# Mutations in a minibinder against an actinomycete Activator of Hsp90 ATPase homologue

A site that mixes nonpolar and charged side chains asks a binder to bury the former without stranding the latter away from water or a polar partner. Here methionine, tryptophan and proline lie near several aspartates, on helices bordered by loops. The target is an Activator of Hsp90 ATPase homologue 1/2-like C-terminal domain-containing protein from Actinomycetes, possibly represented by a single domain. All structures and binding outcomes are computed, and none is measured.

Target sequence: MSGSLSALGTASRTARTARLDRVLPATPDEVWRAWTEPDRLPHWFGPVLKGIPGPGVEYVLEGRGEHGDTIVCRVLAWEPSTRLRVTWRYTGETESELRLDLSPTEDGGTRLLLEHVGFGPEADPVDYAAGWHMYTDNLEAHLAGTPGVADSDARWMELMPVYAAASAD

Starting design, a 68-residue minibinder: SEDERLIRRFARQIERHAGRGEADEAWDAHERIVKVLRRAGPLSPELSRHKNEAAAQAHDVRVAAERQ

A model of the two together, with the target as the first chain:
Amino acid sequence: MSGSLSALGTASRTARTARLDRVLPATPDEVWRAWTEPDRLPHWFGPVLKGIPGPGVEYVLEGRGEHGDTIVCRVLAWEPSTRLRVTWRYTGETESELRLDLSPTEDGGTRLLLEHVGFGPEADPVDYAAGWHMYTDNLEAHLAGTPGVADSDARWMELMPVYAAASAD
Amino acid sequence: SEDERLIRRFARQIERHAGRGEADEAWDAHERIVKVLRRAGPLSPELSRHKNEAAAQAHDVRVAAERQ
């Protein structure tokens, strides 16, 4: 079948969470910049439409799909190269919270703990976990200087059934 | 909405194909859901769960077919 599915995260509809624990081939500072700099975000996630991420700042990311959806983010905690907490309000969804924790590995990489919590009923944690898995695959490629996932929808299509099967209660 | 009706129809197709062990057909119906989702707005929670339950069945029948 297609593609490796190593480094599988988790989704919980009961806890309203999605979680990933990944090792990335870049220093914590490089990972931090990939998440926080408007000229880096488009290479693996999507463009910043308004604002610039920073302490206490509200900024807006482009959403996925063909609807003009947006994601309104407000920075709750800003600890460069270590810890980022932002609110996350996708168009039509209840505001949730994205949590990132970065720590160095012995070989010069970064352990990324990603937790997305507080999903309202409009958001399925399975969809989000698969989405973050796909975007983190792109982040890893970006940090390694290799081509990213050319078709994000196709990658998400592969991942979503895996997360749905693993998360069945 | 029309997108929600399509997604529900394809989710039922997945369930029928998975129940018959027809892995390729179940997967094709899952792919059709993903294509609709590119243009669909937010789904009701019930429909989102239904499509994901169907996707889990497509996954399981595909894994079973790979072992043969």
């Amino acid at each position: 079948m297609s593609g490796s599915l190593s480094a599988l995260g988790t989704a919980s509809r009961t806890a309203r969470t999605a979680r990933l624990d990944r090792v990335l081939p870049a220093t914590p500072d490089e990972v931090w910049r990939a998440w926080t700099e408007p000229d880096r975000l488009p290479h693996w996630f999507g463009p910043v439409l308004k604002g610039i991420p920073g302490p206490g700042v509200e900024y807006v990311l482009e959403g996925r799909g063909e609807h003009g959806d947006t994601i309104v983010c407000r920075v709750l905690a800003w600890e460069p190269s270590t810890r980022l907490r932002v609110t996350w309000r996708y168009t039509g969804e209840t505001e949730s919270e994205l949590r990132l924790d970065l720590s160095p590995t012995e070989d010069g990489g970064t352990r990324l703990l990603l937790e997305h919590v507080g999903f309202g009923p409009e958001a399925d944690p399975v969809d989000y976990a698969a989405g973050w898995h796909m975007y983190t695959d792109n982040l890893e490629a970006h940090l390694a200087g290799t081509p990213g996932v050319a078709d994000s929808d196709a990658r998400w299509m592969e991942l979503m059934p895996v997360y749905a099967a693993a998360s069945a209660d | 909405s029309e997108d929600e009706r399509l997604i529900r129809r394809f989710a039922r197709q997945i369930e029928r194909h998975a129940g018959r062990g027809e892995a390729d057909e179940a997967w094709d119906a899952h792919e059709r859901i993903v294509k609709v989702l590119r243009r669909a707005g937010p789904l009701s929670p019930e429909l989102s769960r239904h499509k994901n339950e169907a996707a889990a069945q497509a996954h399981d029948v595909r894994v079973a077919a790979e072992r043969q």

The binder meets the target through its second and third helices and the loop between them. Every mutation is in the binder, and each mutant is made from and compared with the incumbent, the best design so far.

## 1. Arg38Phe and Ala55Thr

With Arg38Phe in helix 2 and Ala55Thr in helix 3, predicted affinity decreases. Arg38 forms a salt bridge with target Asp153 and a backbone hydrogen bond with target Glu66; phenylalanine keeps neither, packing against target Asp153 and Trp156. Thr55 retains target Pro161 but trades Met160 for Ala164. Removing the aspartate's charged partner is a plausible cost, although threonine may contribute.

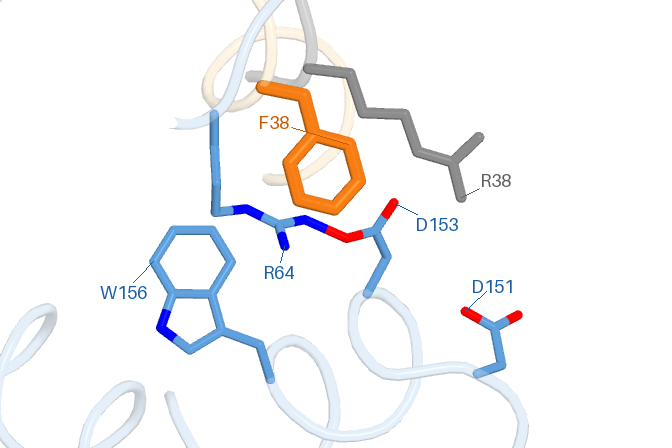
Arg38Phe with target Asp153 and Trp156, in close-up colours of gray for the old side chain, orange for the new and blue for the target. These views use one predicted model apiece and draw its polar contacts as dashes; the text follows the consensus of the predictions, so the two can differ.

## 2. Arg38Phe and Ser48Trp

Combining Arg38Phe with Ser48Trp in helix 3 is predicted to impair binding severely. No reliable complex emerges, so the new contacts are unknown. Besides removing the salt bridge to target Asp153, the pair replaces a small hydroxyl that hydrogen-bonds to target Asp124 with a bulky indole, which may not fit.

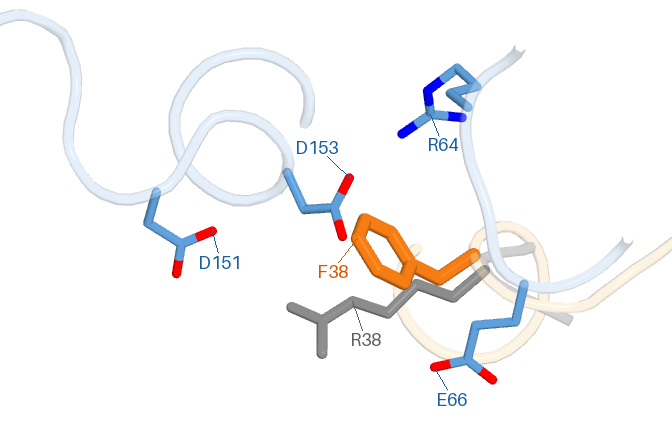
Arg38Phe laid onto the earlier pose, with target Arg64, Glu66 and Asp153.

## 3. Gly41Phe and Ala55Ser

Gly41Phe, in the connecting loop, and Ala55Ser are predicted to weaken binding. Whereas glycine only grazes target His67, phenylalanine reaches target Arg64, Tyr90 and Trp156. However, Ser55 loses target Met160, binder Val34 loses target Trp156, and binder Ser48 switches its hydrogen bond from target Asp124 to Asp127. The added packing may come at the expense of the existing fit.

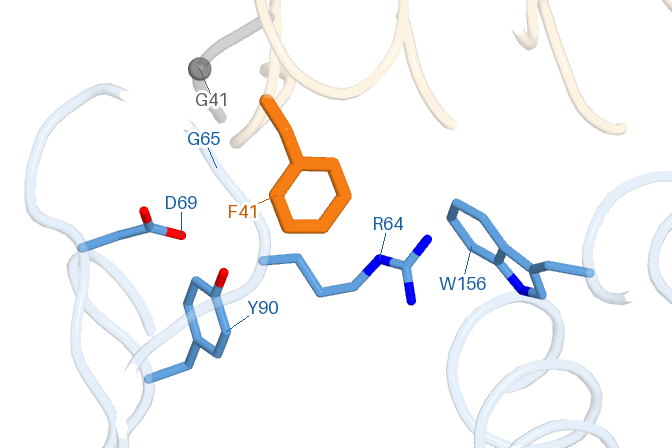
Gly41Phe, with the old binder laid onto the new pose, beside target Arg64, Tyr90 and Trp156.

## 4. Arg39Lys and Lys51Arg

Predicted affinity falls sharply with Arg39Lys in helix 2 and Lys51Arg in helix 3. In the incumbent, the backbone of Arg39 hydrogen-bonds to target His67, and Lys51 forms a salt bridge with target Asp127. The mutant cannot be placed with confidence. Both charges are conserved, so side-chain shape may matter, but the cause is unresolved.

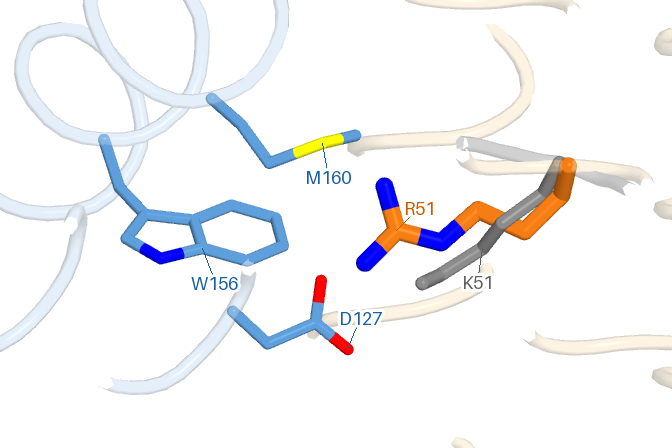
Lys51Arg superposed on the earlier pose, with target Asp127, Trp156 and Met160.

## 5. Glu2Asp and His30Tyr

Glu2Asp in helix 1 and His30Tyr in helix 2 are predicted to strengthen binding. Position 2 makes no lasting target contact in either form. Tyr30 preserves histidine's hydrogen bond to the backbone of target Met157 and its packing on Met157 and Pro161, while also reaching Met160. A larger ring with a hydrogen-bond donor plausibly suits this nonpolar patch, though its effect is not isolated. This mutant becomes the incumbent.

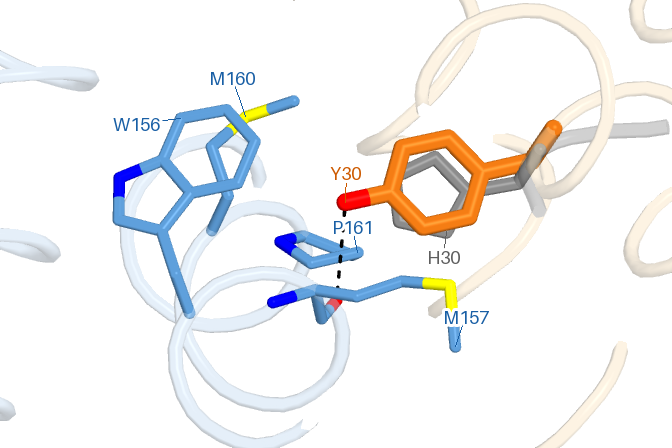
His30Tyr with target Met157, Met160 and Pro161.

## 6. Pro45Leu and Lys51Leu

The helix 3 pair Pro45Leu and Lys51Leu produces a large decrease in predicted affinity. Pro45 ordinarily rests against target Pro121, and Lys51 pairs with target Asp127. No dependable binding geometry is found for the leucines. Losing the salt bridge, or proline's constraint near the start of the helix, could be responsible.

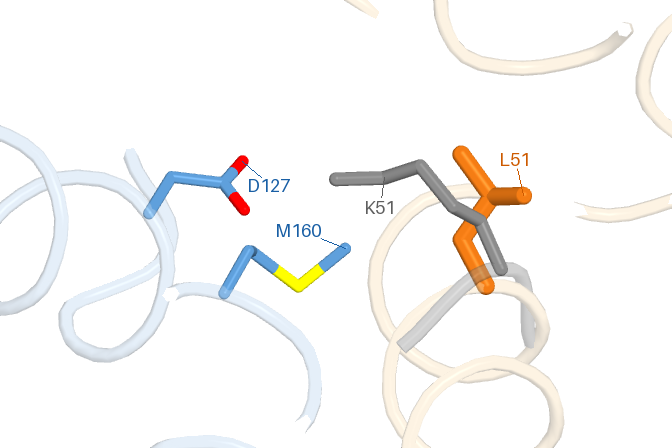
Lys51Leu laid onto the earlier pose, with target Asp127 and Met160.

## 7. Val34Phe and Arg49Glu

With Val34Phe in helix 2 and Arg49Glu in helix 3, predicted affinity increases. Valine packs on target Trp156 and Met157; phenylalanine extends this to Asp153 and Met160. Glu49 has no steady partner, but removes a positive charge close to target Arg13. Binder Lys51 also gains a salt bridge with target Asp124, while binder Tyr30 and Asn52 lose target Met160 and binder Leu37 loses target Trp156. Fuller packing at 34 and relief of repulsion may both help, and both mutations are carried forward.

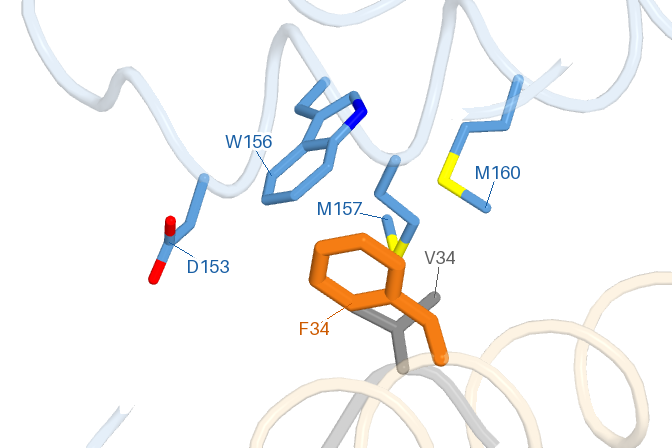
Val34Phe with target Asp153, Trp156, Met157 and Met160.

## 8. Tyr30Asp and Arg67Tyr

Tyr30Asp, together with Arg67Tyr at the end of helix 3, is predicted to weaken binding greatly. The bound arrangement becomes uncertain. Because Arg67 has no stable target contact, position 30 is the likelier cause: aspartate can neither replace the ring against target Met157 and Pro161 nor donate a side-chain hydrogen bond.

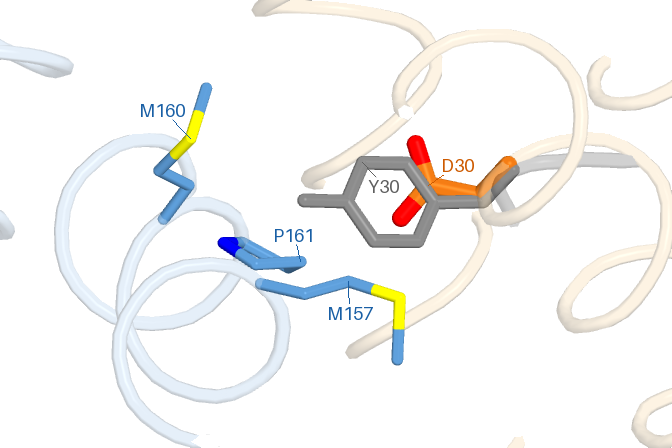
Tyr30Asp placed on the earlier pose, with target Met157, Met160 and Pro161.

## 9. Tyr30Met and Asn52Asp

A steep loss of predicted affinity follows Tyr30Met and the helix 3 mutation Asn52Asp. No credible complex is obtained. Methionine is nonpolar but lacks tyrosine's ring and hydroxyl. Asn52 packs on target Val126 and hydrogen-bonds to target Asp124, so aspartate would bring like charges together. Either change could account for the result.

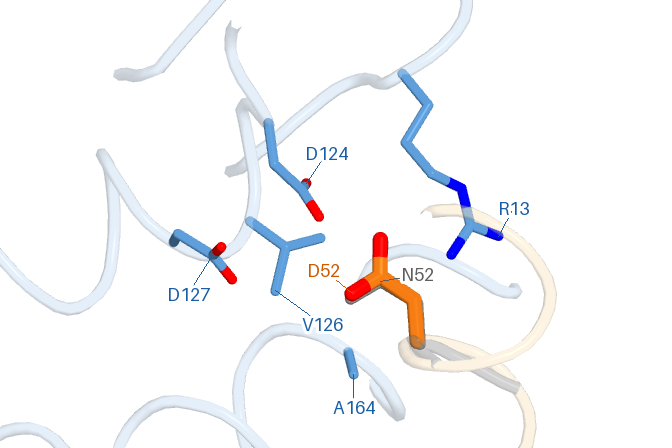
Asn52Asp overlaid on the earlier pose, with target Asp124, Val126 and Asp127.

## 10. His59Tyr and Asp60Glu

The adjacent helix 3 mutations His59Tyr and Asp60Glu are predicted to improve binding. Tyr59 keeps histidine's packing on target Pro161, Val162 and Ala165 and adds target Met1. Position 60 only brushes target Ala165, before and after. Broader coverage of nonpolar surface is a reasonable explanation, though the mutations are not separated. Both enter the incumbent.

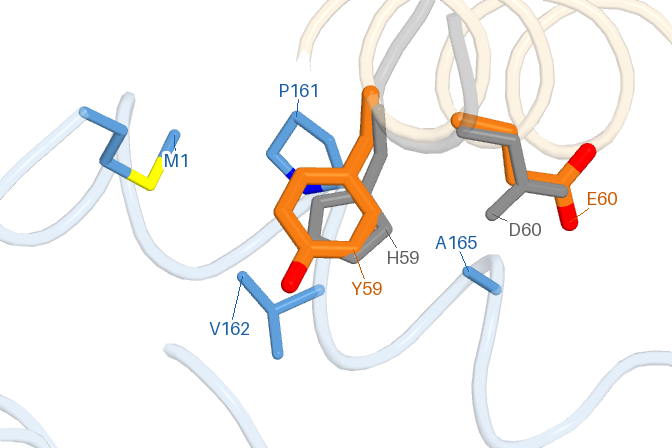
His59Tyr and Asp60Glu with target Met1, Pro161, Val162 and Ala165.

## 11. Arg38His and Glu66Gln

Predicted affinity decreases with Arg38His and Glu66Gln, the latter late in helix 3. His38 offers target Asp153 a hydrogen bond in place of arginine's salt bridge and packing. Binder position 66 loses only a marginal contact with target Met1. As with phenylalanine at 38, the result suggests that the aspartate prefers a long, positively charged partner.

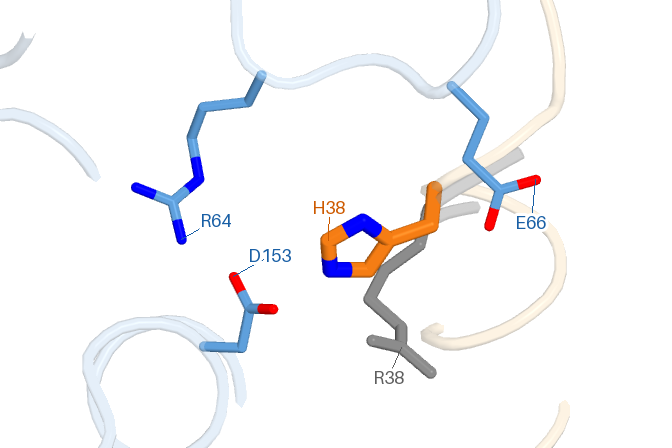
Arg38His with target Arg64, Glu66 and Asp153.

## 12. Arg39Lys and Glu66Tyr

Arg39Lys paired with Glu66Tyr is predicted to impair binding. Lys39 retains the backbone hydrogen bond to target His67, and Tyr66 loses glutamate's faint contact with target Met1. Elsewhere, binder Pro42 leaves target Glu122, while binder Asn52 gains a hydrogen bond to target Asp127. These small changes do not clearly explain the outcome.

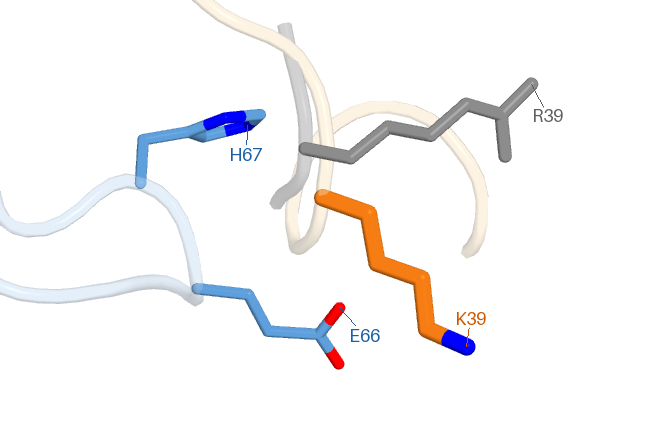
Arg39Lys with target Glu66 and His67.

## 13. Arg39Leu and Tyr59Leu

The combination of Arg39Leu and Tyr59Leu lowers predicted affinity. Leu39 keeps the backbone bond to target His67 and adds packing on target Glu66. Leu59 still covers target Pro161 and Val162 but misses Met1 and Ala165. Leucine may be too short to span this patch, although losing Arg39 could also matter.

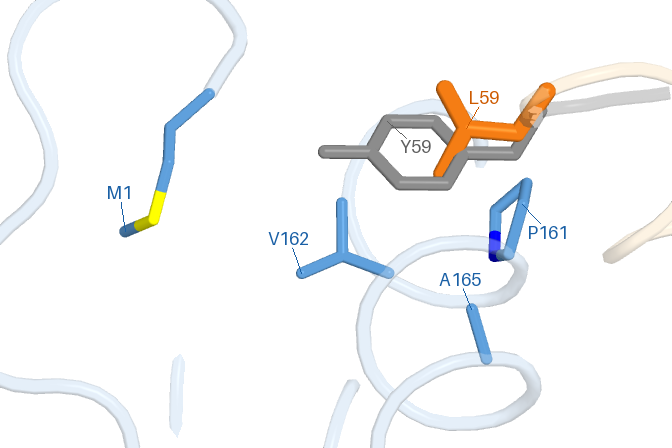
Tyr59Leu with target Met1, Pro161, Val162 and Ala165.

## 14. Lys51Arg and Ala55Phe

Together, Lys51Arg and Ala55Phe are predicted to weaken binding markedly. Lysine bridges target Asp124 and Asp127, whereas arginine retains only Asp124. Phe55 adds target Met160 to alanine's contact with Pro161, but binder Phe34 loses that methionine. Poorer charge pairing and competition between the rings are both plausible.

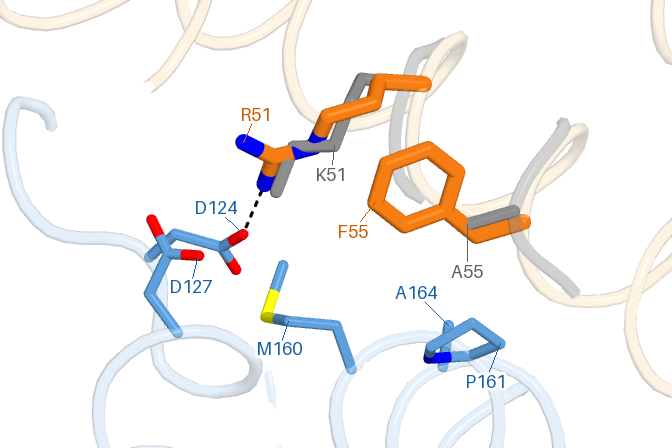
Lys51Arg and Ala55Phe with target Asp124, Asp127, Met160 and Pro161.

## 15. Tyr30His and Tyr59His

The reversions Tyr30His and Tyr59His leave predicted affinity essentially unchanged, and the incumbent stays. His30 keeps the hydrogen bond to target Met157 but shifts its packing from that residue to Met160, retaining Pro161. His59 loses target Met1, while binder Trp27 gains target Glu158. Histidine therefore appears adequate at both positions in this background, which cautions against crediting the earlier gains to tyrosine alone.

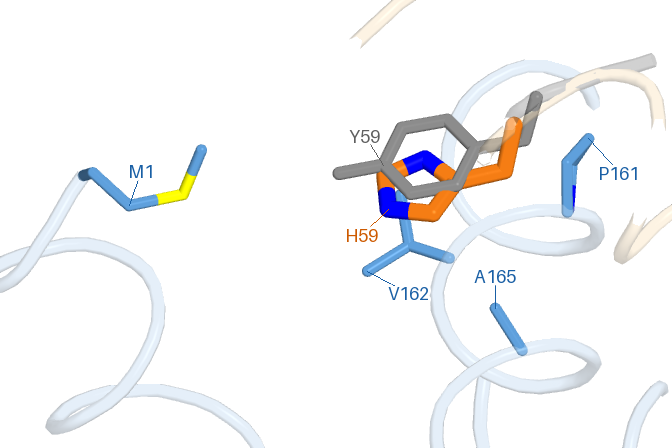
Tyr59His with target Met1, Pro161, Val162 and Ala165.

## 16. Phe34Val and Ala55Val

With Phe34Val and Ala55Val, predicted affinity decreases substantially. Val34 keeps target Trp156 and Met157 but gives up Asp153 and Met160. Binder Val55 and Tyr30 now touch that methionine, evidently without compensating. This supports a large ring at 34, though a branched side chain at 55 may carry its own cost.

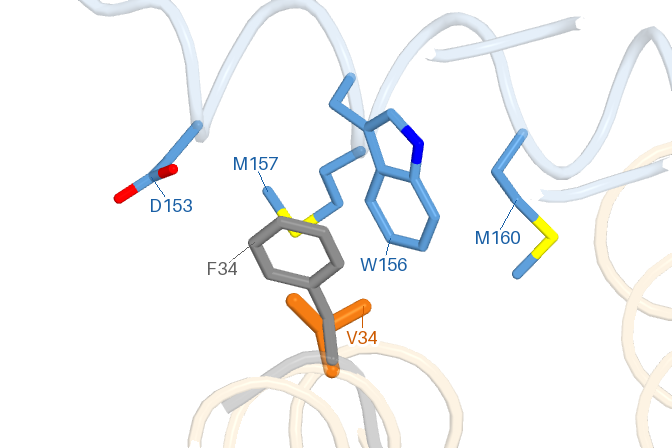
Phe34Val with target Asp153, Trp156, Met157 and Met160.

## 17. Phe34Tyr and Asn52Asp

Binding is predicted to weaken with Phe34Tyr and Asn52Asp. Tyr34 preserves the ring's packing and adds a hydrogen bond to target Asp153. Asp52 leaves target Asp124 and Val126 for a salt bridge with Arg13 and packing on Ala164. The binder shifts: its Arg38 switches from target Asp153 to Asp127, its Arg39 loses target His67, and its Trp27 leaves target Pro161. The new polar bonds seem not to repay this rearrangement.

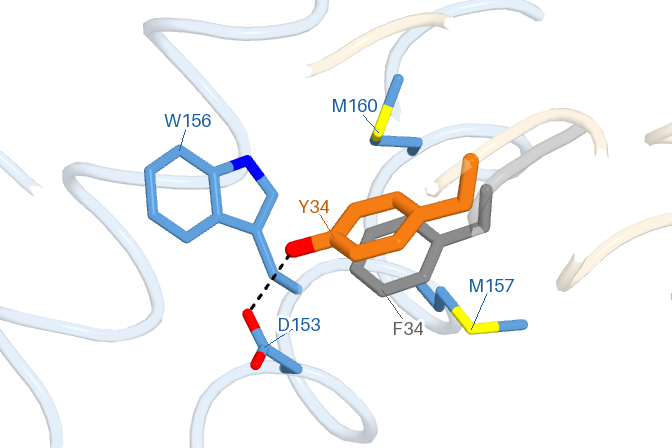
Phe34Tyr with target Asp153, Trp156, Met157 and Met160.

## 18. Phe34Tyr and Asn52Tyr

Pairing Phe34Tyr with Asn52Tyr is predicted to impair binding strongly. No trustworthy placement results. Since Tyr34 permits a complex alongside Asp52, the greater loss here points to position 52, where a large ring may not fit against target Asp124 and Val126.

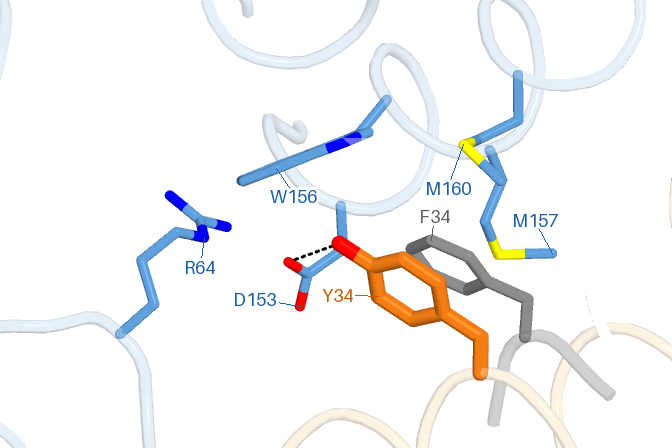
Phe34Tyr laid onto the earlier pose, with target Asp153, Trp156, Met157 and Met160.

## The final design and what the target favors

The best design overall is mutant 10, which carries Glu2Asp, His30Tyr, Val34Phe, Arg49Glu, His59Tyr and Asp60Glu. Its predicted affinity is far higher than that of the starting design, and its interface is modelled with confidence.

Final sequence: SDDERLIRRFARQIERHAGRGEADEAWDAYERIFKVLRRAGPLSPELSEHKNEAAAQAYEVRVAAERQ

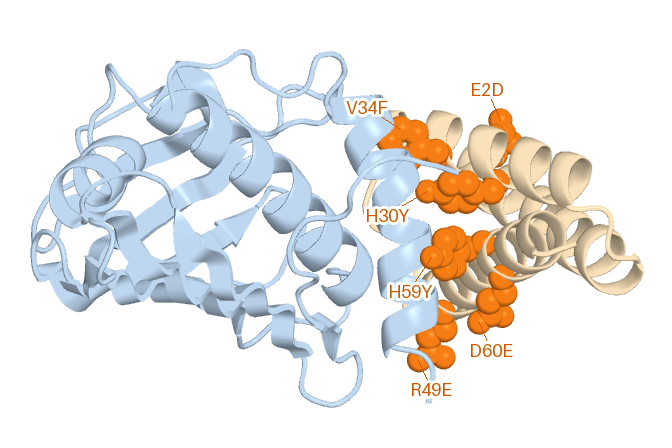
The whole final complex, with the target pale blue, the binder pale orange and side chains that differ from the start as orange spheres.

Because mutations come in pairs, individual preferences remain inferences. On the nonpolar surface, the predictions favor phenylalanine at binder position 34, against target Trp156, Met157 and Met160. They favor tyrosine or histidine at 30, able to pack and hydrogen-bond to the target Met157 backbone, and either ring at 59, over target Pro161, Val162 and Ala165. Binder position 55 appears best left as alanine: every mutant with serine, threonine, valine or phenylalanine there has lower predicted affinity.

Around this surface, the predictions favor binder Arg38 opposite target Asp153, binder Lys51 between target Asp124 and Asp127, and the compact, neutral hydrogen-bonding residues Ser48 and Asn52 beside target Asp124. Binder Arg39 is also worth retaining, although its backbone contact does not explain why. The changes to avoid are bulk at 48, 52 or 55, negative charge at 30 or 52, loss of positive charge at 38 or 51, and probably positive charge at 49, near target Arg13.